Redesigning a minibinder against an NlpC/P60 family protein

The target is an NlpC/P60 family protein from Halanaerobium, or possibly one domain of it: MNPEKYLNKKYKFNGRGKGGYDCLGLVVDFLADNGVILPDTDGRIIESDWMTKDKNRLPNGLSLYCDQVNIKDKQPLDVVVFLIGGIPRHAGVLIDDYKFIHIFDNSTARISKFDKWKKRLHSIWRVR

The starting binder is: NDIEELEELLEKLREIKEKAEEEGDITEFDIIAEKFIRIVRNSSNNSKAQKVLKKYGTDFYIELLTDNADKALEMLEKIIREAQ

Predicted starting complex, target first:
């Protein structure tokens, strides 16, 4: 894996690499760069209207192409979904046993420790 | 104004931090985080406060979301001092 390639990449609403990434755009492109194809799900709309339409759009979209994984079975290239404000609207990709890459609004892509985020964990997904 | 909103957020964060240490409930930290993002988005263009918020704001936000309330409090105090 080459997470360093992404650390200077900036956030962009609905971004898929040209000029930046949103959270799901980073996930899709990082997986693809490592040989894992996750079809583009509807993660962009989650940031624009998730509170008014469907709070579970992100995990529901992932379930179309991924199998859910128990936390004890997590591995590199699994997608981790976290709660923010009680809603599963943030995602990242595991790069090893305890770290993941993700991106926030007004920031660049970064690597964070899974254990610091564990209380927010909603679900873990593996691309079929 | 931006500084007044940040000082109100600081007071709220102190209250929530004490409550969370007693009860273990961190969901109110997410409310603080959302208010902070709104302050950043609405900050006065080209103000000293806006520059400080852009420099440190994401780190404060992440410390708050990762249950590091002591460090988040220190960072918000620093943001307010530098924004004045």
């Amino acid at each position: 894996m080459n997470p360093e390639k992404y650390l200077n990449k900036k956030y962009k609403f609905n971004g898929r690499g040209k000029g930046g990434y949103d959270c799901l755009g980073l996930v899709v492109d990082f997986l693809a760069d490592n040989g894992v194809i996750l079809p583009d799900t509807d993660g962009r709309i989650i940031e624009s209207d998730w509170m008014t339409k469907d709070k579970n759009r992100l995990p529901n979209g992932l379930s179309l192409y991924c199998d859910q994984v128990n936390i004890k079975d997590k591995q590199p290239l699994d997608v981790v979904v976290f709660l923010i404000g009680g809603i599963p609207r943030h995602a990242g990709v595991l790069i090893d046993d305890y770290k993941f890459i993700h991106i926030f609004d007004n920031s660049t892509a970064r690597i964070s420790k899974f254990d610091k985020w564990k209380k927010r964990l909603h679900s873990i997904w593996r691309v079929r | 104004n931006d500084i007044e909103e940040l000082e109100e957020l600081l007071e709220k964060l102190r209250e929530i931090k004490e409550k969370a240490e007693e009860e273990g409930d961190i969901t109110e930290f997410d409310i603080i985080a959302e208010k902070f993002i709104r302050i950043v988005r609405n900050s006065s263009n080209n103000s000293k406060a806006q520059k400080v918020l852009k420099k440190y704001g994401t780190d404060f936000y992440i410390e708050l979301l990762t249950d590091n309330a002591d460090k988040a409090l220190e960072m918000l105090e620093k943001i307010i001092r530098e924004a004045q």

Every structure and effect described here comes from computer prediction, and none has been checked by experiment.

1. Does N68Y help or harm predicted binding? Neither, really. The swap trades a small amide for a large aromatic ring in a binder loop. The model cannot place the binder confidently on the target with either Asn68 or Tyr68, so there are no reliable contacts to compare. The starting design remains the incumbent.

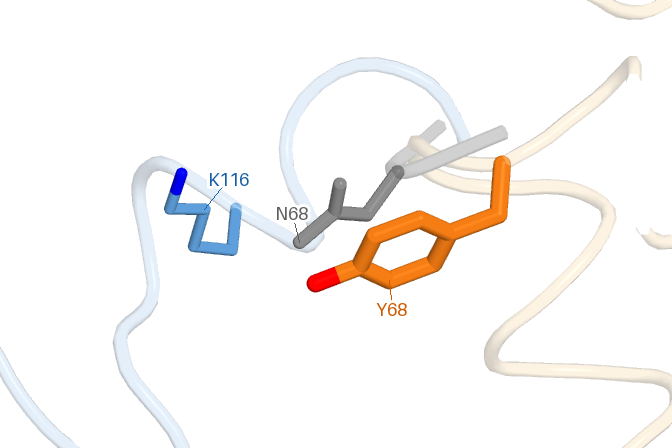
N68Y near the target's Lys116, with the old side chain in gray, the new one in orange and target residues in blue. Each close-up shows one of several predicted models, with close polar atoms joined by dashes; the text counts only contacts that most of the models share.

2. What effect should we expect from L65F? It is expected to diminish binding. Position 65, in the binder's third helix, stays hydrophobic but becomes bulkier and less adaptable in shape. The ring may be harder to accommodate than leucine, though that is only a guess when neither version docks convincingly. Leu65 stays.

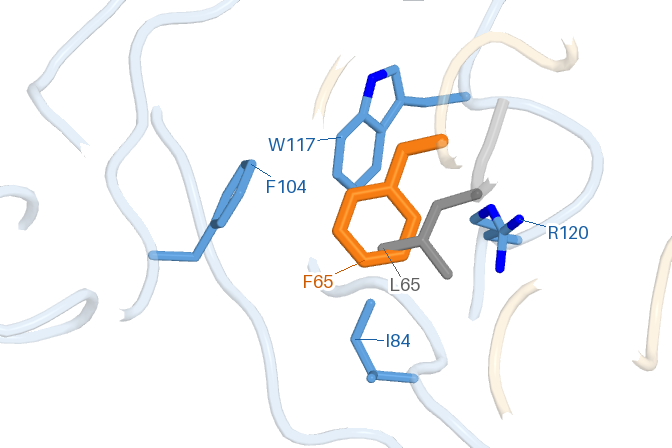
L65F with the target's Ile84, Phe104, Trp117 and Arg120.

3. Does D30I strengthen or weaken the modelled complex? It weakens it. The binder's second helix loses a negative charge and gains a branched hydrocarbon that cannot form side-chain hydrogen bonds. The binder's placement is uncertain before and after, so we cannot point to a particular lost contact. We keep Asp30.

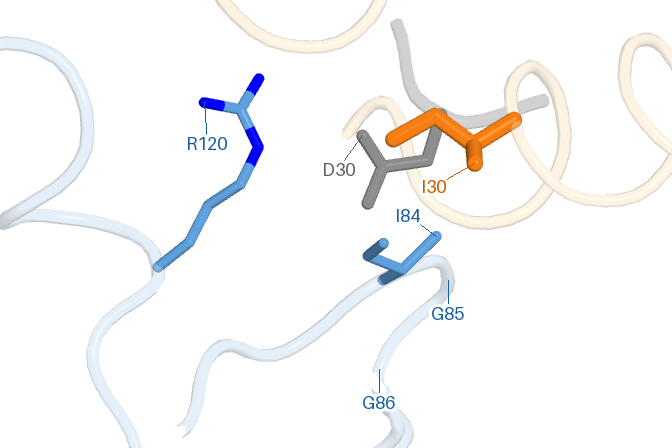
D30I beside the target's Ile84, Gly85, Gly86 and Arg120.

4. Would you class E63Y+T66Y as affinity-enhancing, affinity-reducing or neutral? The prediction is affinity-reducing. Two large rings replace polar side chains about a turn apart on the binder's third helix. Aromatics often make good interface residues, but these bring no dependable docking, and we cannot tell which is responsible for the decline. Both swaps are dropped.

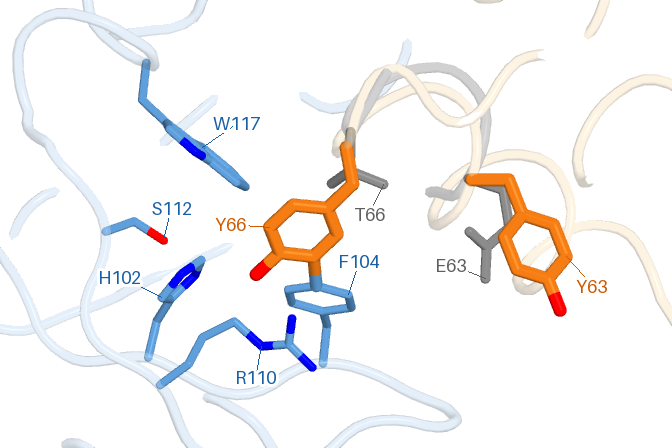
E63Y+T66Y with the target's His102, Phe104, Arg110 and Trp117, the old binder laid onto the new pose.

5. Is predicted binding preserved, improved or reduced after D30A? Reduced. Alanine is small and comfortable in a helix, yet the binder still finds no settled position. Since both alanine and isoleucine fall short of Asp30, we may suspect that the missing carboxylate matters more than any added bulk. The incumbent stands.

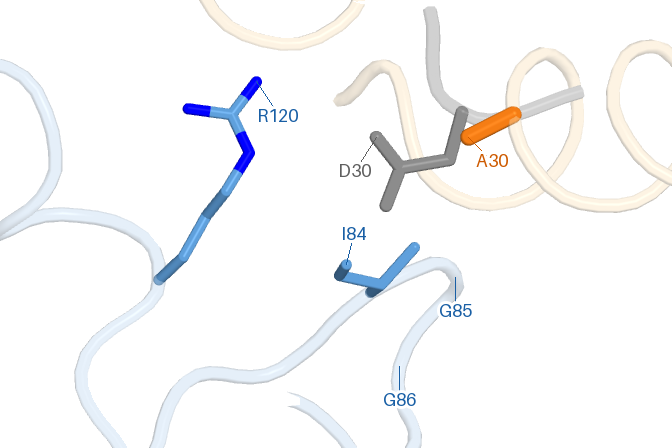
D30A beside the target's Ile84, Gly85, Gly86 and Arg120.

6. And T58R, does it help or harm? In the model, it harms binding. A short side chain bearing a hydroxyl gives way to a long, positively charged one in the binder's third helix. Size and charge change together, and with no trustworthy arrangement for either design, contacts cannot tell us which matters. Thr58 is retained.

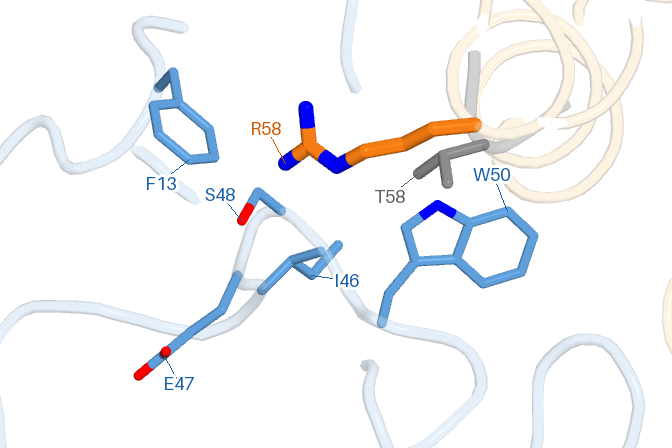
T58R with the target's Phe13, Ile46, Glu47 and Trp50, the old binder laid onto the new pose.

7. In short, what is the expected effect of D30E+R41Q? Diminished binding. Both swaps lie in the binder's second helix: one lengthens the acid by a carbon, and the other removes a positive charge. Docking stays unresolved. Perhaps the acid's reach matters as well as its charge, but R41Q could equally be the cause. Neither is kept.

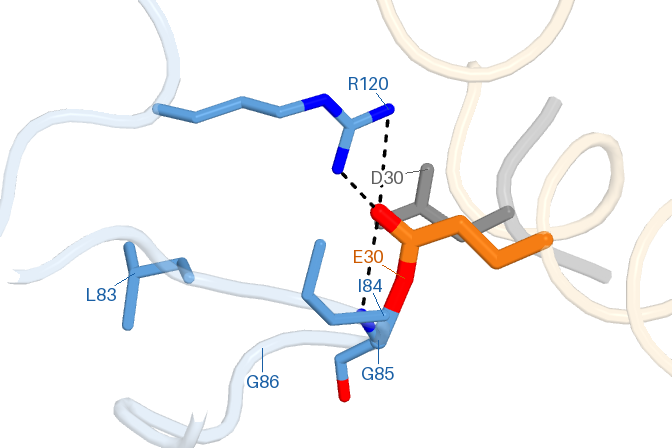
D30E, one swap of the pair, near the target's Ile84, Gly85, Gly86 and Arg120.

8. Does Y61H make the predicted complex stronger or weaker? It does neither. In the binder's third helix, His61 now rests against the target's Phe104, whereas the design with Tyr61 has no reliable placement. Two rings can pack well together, but this contact brings no clear overall gain, so the incumbent keeps its tyrosine.

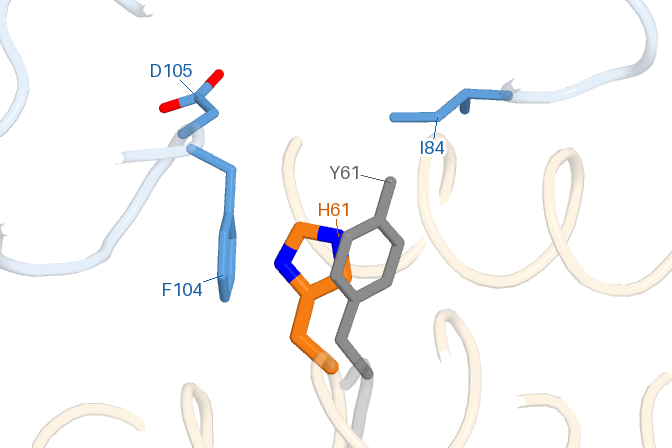
Y61H with the target's Ile84, Phe104 and Asp105.

9. How should we classify the predicted effect of I62L+L64F on affinity? As neutral. Both positions in the binder's third helix remain hydrophobic, one changing its branching and the other gaining a ring. Neither design docks with confidence, so the tie says little about what these positions would tolerate in a well-formed interface. We stay with the starting design.

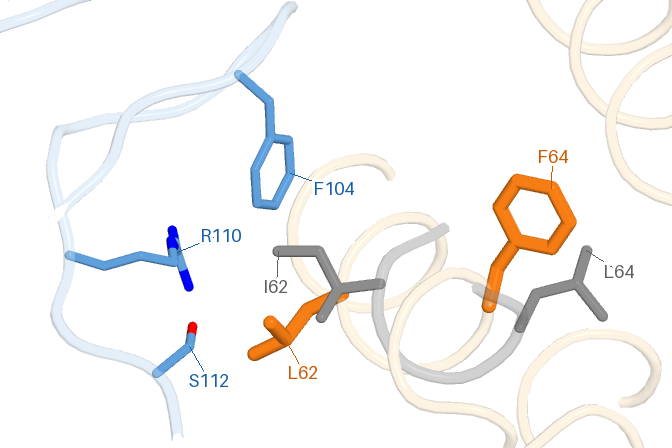
I62L+L64F with the target's Phe104, Arg110 and Ser112.

10. Following Y61F+E63S, is binding preserved, improved or reduced? It is predicted to be reduced. The binder's third helix loses the hydroxyl of Tyr61 and the charge of Glu63. The model remains unsure where the binder sits, which leaves no contacts to explain the drop and no way to divide it between the swaps. Both are set aside.

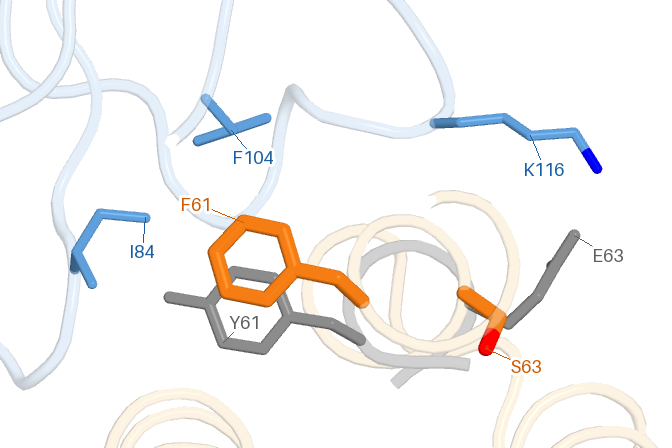
Y61F+E63S with the target's Ile84, Phe104 and Lys116.

11. Does D67L help or harm the binder's predicted grip? It helps. Where the design with Asp67 has no settled placement, this one docks, and Leu67, in the loop after the binder's third helix, grazes the target's Lys119 and Arg120. You might have expected an acid to suit those positive neighbours better. Leucine may favor the hydrocarbon stems of their side chains, or alter how the loop lies, but such light contact does not by itself explain the gain. This design becomes the incumbent.

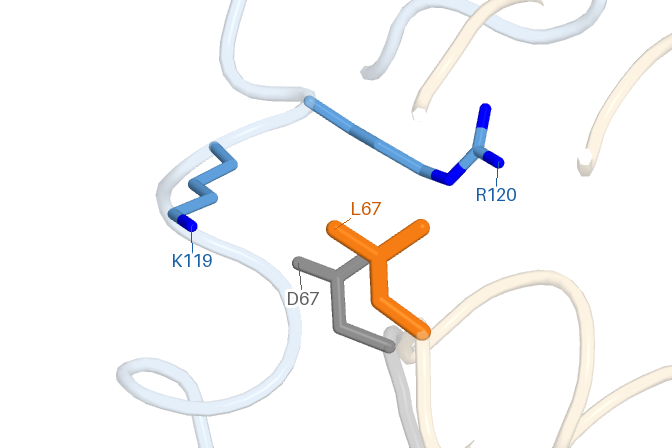
D67L near the target's Lys119 and Arg120.

12. What should E23N+I62K do to binding? It is expected to diminish it sharply. In the incumbent, the binder's loop residue Glu23 only brushes the target's Lys119, while Ile62 packs against the target's Phe104 and Arg110. With both swaps, confident docking is lost. A lysine would put charge against an aromatic ring and beside another positive group, which makes it a plausible cause, though the pair does not isolate it. The incumbent holds.

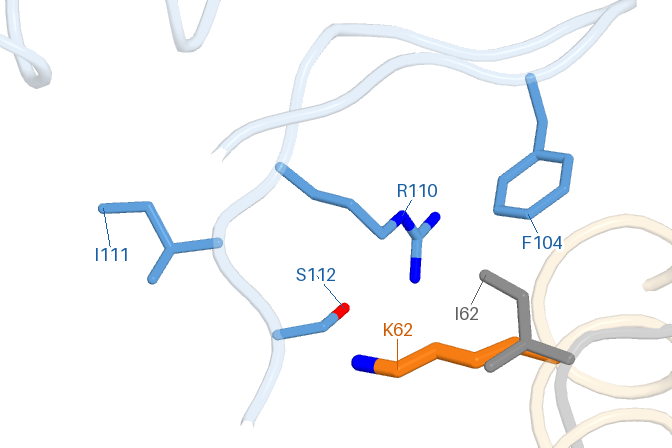
I62K, one swap of the pair, with the target's Phe104, Arg110 and Ser112, the variant laid onto the earlier design's pose.

13. Does T66I strengthen or weaken the complex in the model? It strengthens it. The binder's Thr66 already lies against the target's Lys116 and Trp117, and Ile66 keeps the same partners. Isoleucine branches as threonine does but replaces the hydroxyl with hydrocarbon, which probably suits the tryptophan ring and the lysine's stem better. Tyrosine here was part of a losing pair, so we have no grounds to think that bulk alone is enough. Ile66 joins Leu67 in the incumbent.

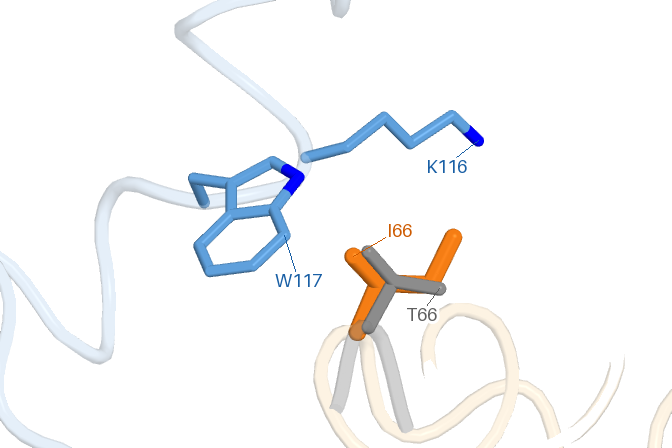
T66I with the target's Lys116 and Trp117.

14. Is Q50E+L64V predicted to be affinity-enhancing, affinity-reducing or neutral? Affinity-enhancing. Both swaps are in the binder's third helix. Position 50 makes no persistent contact with the target as glutamine or glutamate, and position 64 only skims the target's Arg120 as leucine or valine. The contacts therefore do not account for the gain. An effect on overall charge or on the binder's own packing is possible, but neither swap can claim the credit. Both are carried forward.

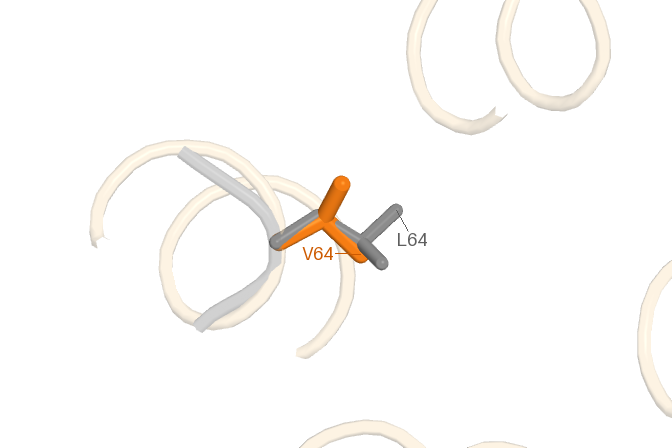
L64V, one swap of the pair, with no target residue close enough to be drawn.

15. Is modelled binding preserved, improved or reduced by E23D+L67E? Greatly reduced. The binder's Glu23 and Leu67 both lie lightly against the target's Lys119, with Leu67 also reaching Arg120, and the variant no longer docks reliably. Putting an acid back at position 67 may undo what D67L achieved, although shortening Glu23 could contribute too. Nearby positive residues evidently do not guarantee that an acid will be welcome. We keep the incumbent.

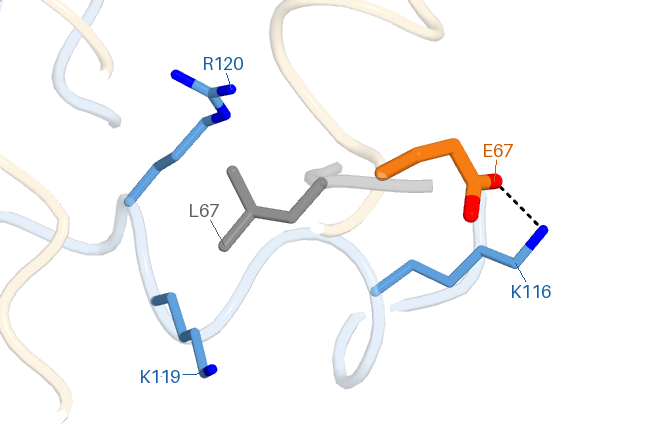
L67E, one swap of the pair, near the target's Lys116, Lys119 and Arg120.

16. On the present incumbent, does Y61H help or harm? It is predicted to harm binding badly. The binder's Tyr61 packs against the target's Phe104, and with His61 the model loses confidence in the whole placement. The smaller, more polar ring may support this arrangement less well. The same swap was neutral in the starting design, presumably because there was then no settled interface to lose. Tyr61 stays.

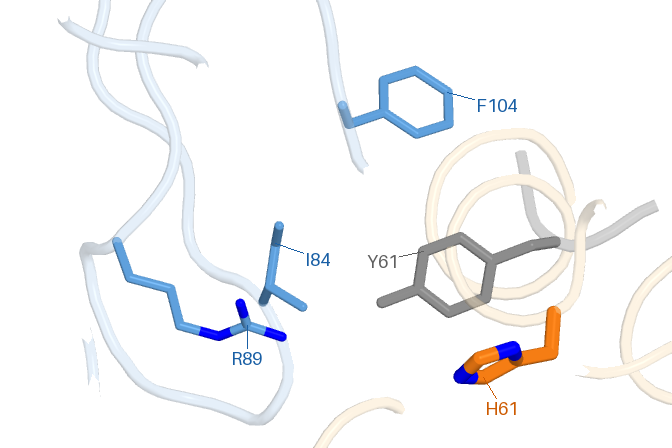
Y61H with the target's Ile84, Arg89 and Phe104.

17. What is the expected effect of E23V+L65Y? A steep fall in predicted binding. The binder's Leu65 nestles among the target's Ile84, Phe104, Trp117 and Arg120, and its backbone hydrogen-bonds to that arginine, while Glu23 has only its glancing contact with Lys119. The variant has no dependable pose. Phenylalanine alone also did worse at position 65, suggesting that this hydrophobic site fits leucine better than a ring. Still, every pair that alters Glu23 has fared badly, so we cannot clear E23V. Neither swap is adopted.

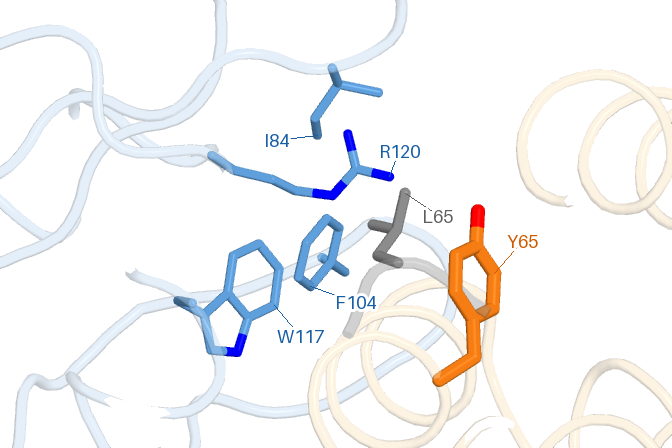
L65Y, one swap of the pair, with the target's Ile84, Phe104, Trp117 and Arg120, the variant laid onto the earlier design's pose.

18. Does D30H strengthen or weaken the predicted complex? It weakens it greatly. The binder's Asp30 sits against the target's Gly85, hydrogen-bonds to its backbone and forms a salt bridge with the target's Arg120. With histidine, convincing docking disappears. A short carboxylate seems suited to serving both partners at once. That fits the earlier losses with isoleucine and alanine, which lack the charge, and with the pair containing the longer glutamate. Asp30 remains.

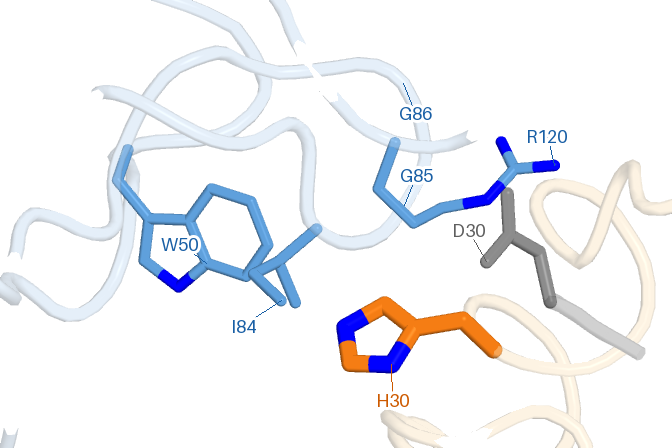
D30H with the target's Ile84, Gly85, Gly86 and Arg120.

19. Where would you place Y61F: affinity-enhancing, affinity-reducing or neutral? It is predicted to be strongly affinity-reducing. The binder's Phe61 packs against the target's Phe104 just as Tyr61 does, and only the hydroxyl is gone. No hydrogen bond from that hydroxyl to the target is identified, so the contacts leave this large loss unexplained. Taken with the histidine result, it suggests that this interface prefers the complete tyrosine side chain. The incumbent is unchanged.

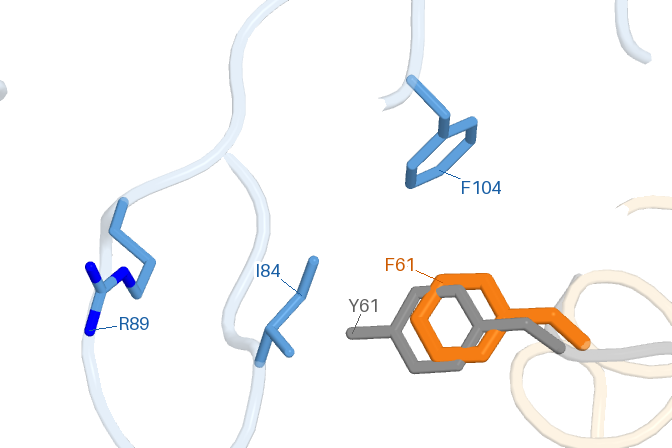
Y61F with the target's Ile84, Arg89 and Phe104.

The best design overall carries Q50E+L64V+T66I+D67L. Its predicted binding is far better than that of the start, and its interface is modelled with confidence.

Its sequence is: NDIEELEELLEKLREIKEKAEEEGDITEFDIIAEKFIRIVRNSSNNSKAEKVLKKYGTDFYIEVLILNADKALEMLEKIIREAQ

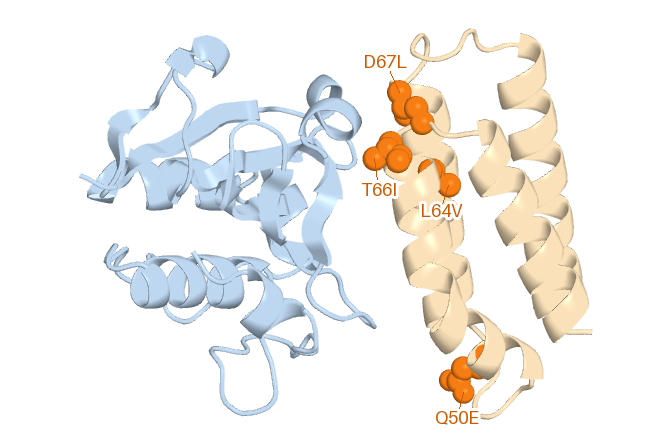
The whole final complex, with the target in pale blue, the binder in pale orange and the side chains that differ from the start as orange spheres.

So what does this target want from a binder? The predictions favor a hydrophobic face on the binder's third helix. Leu65 sits among the target's Ile84, Phe104, Trp117 and Arg120, Tyr61 meets Phe104, Ile62 meets Phe104 and Arg110, and Ile66 covers Lys116 and Trp117. That points to medium-sized aliphatic side chains at 62, 65 and 66, tyrosine at 61, and leucine over aspartate at the peripheral position 67.

Around that face, the predictions favor well-placed polar groups. The binder's Asp30 supplies a short acid for the target's Gly85 backbone and Arg120. Thr58 offers a small hydrogen-bonding side chain to the backbone of the target's Asp105 and Asn106 while resting on Ser107. The binder's Asp59 forms a salt bridge with the target's Arg110 and its Ile26 packs against Arg120, though neither position was varied. Glu50 and Val64 are favored only as a pair.

The predictions argue against replacing Asp30 or Tyr61, putting an aromatic ring at 65, or putting arginine at 58. Lysine at 62, glutamate at 67, tyrosines at 63 and 66, and changes to Glu23 are also best avoided, with less certainty, because each was tried only alongside another swap.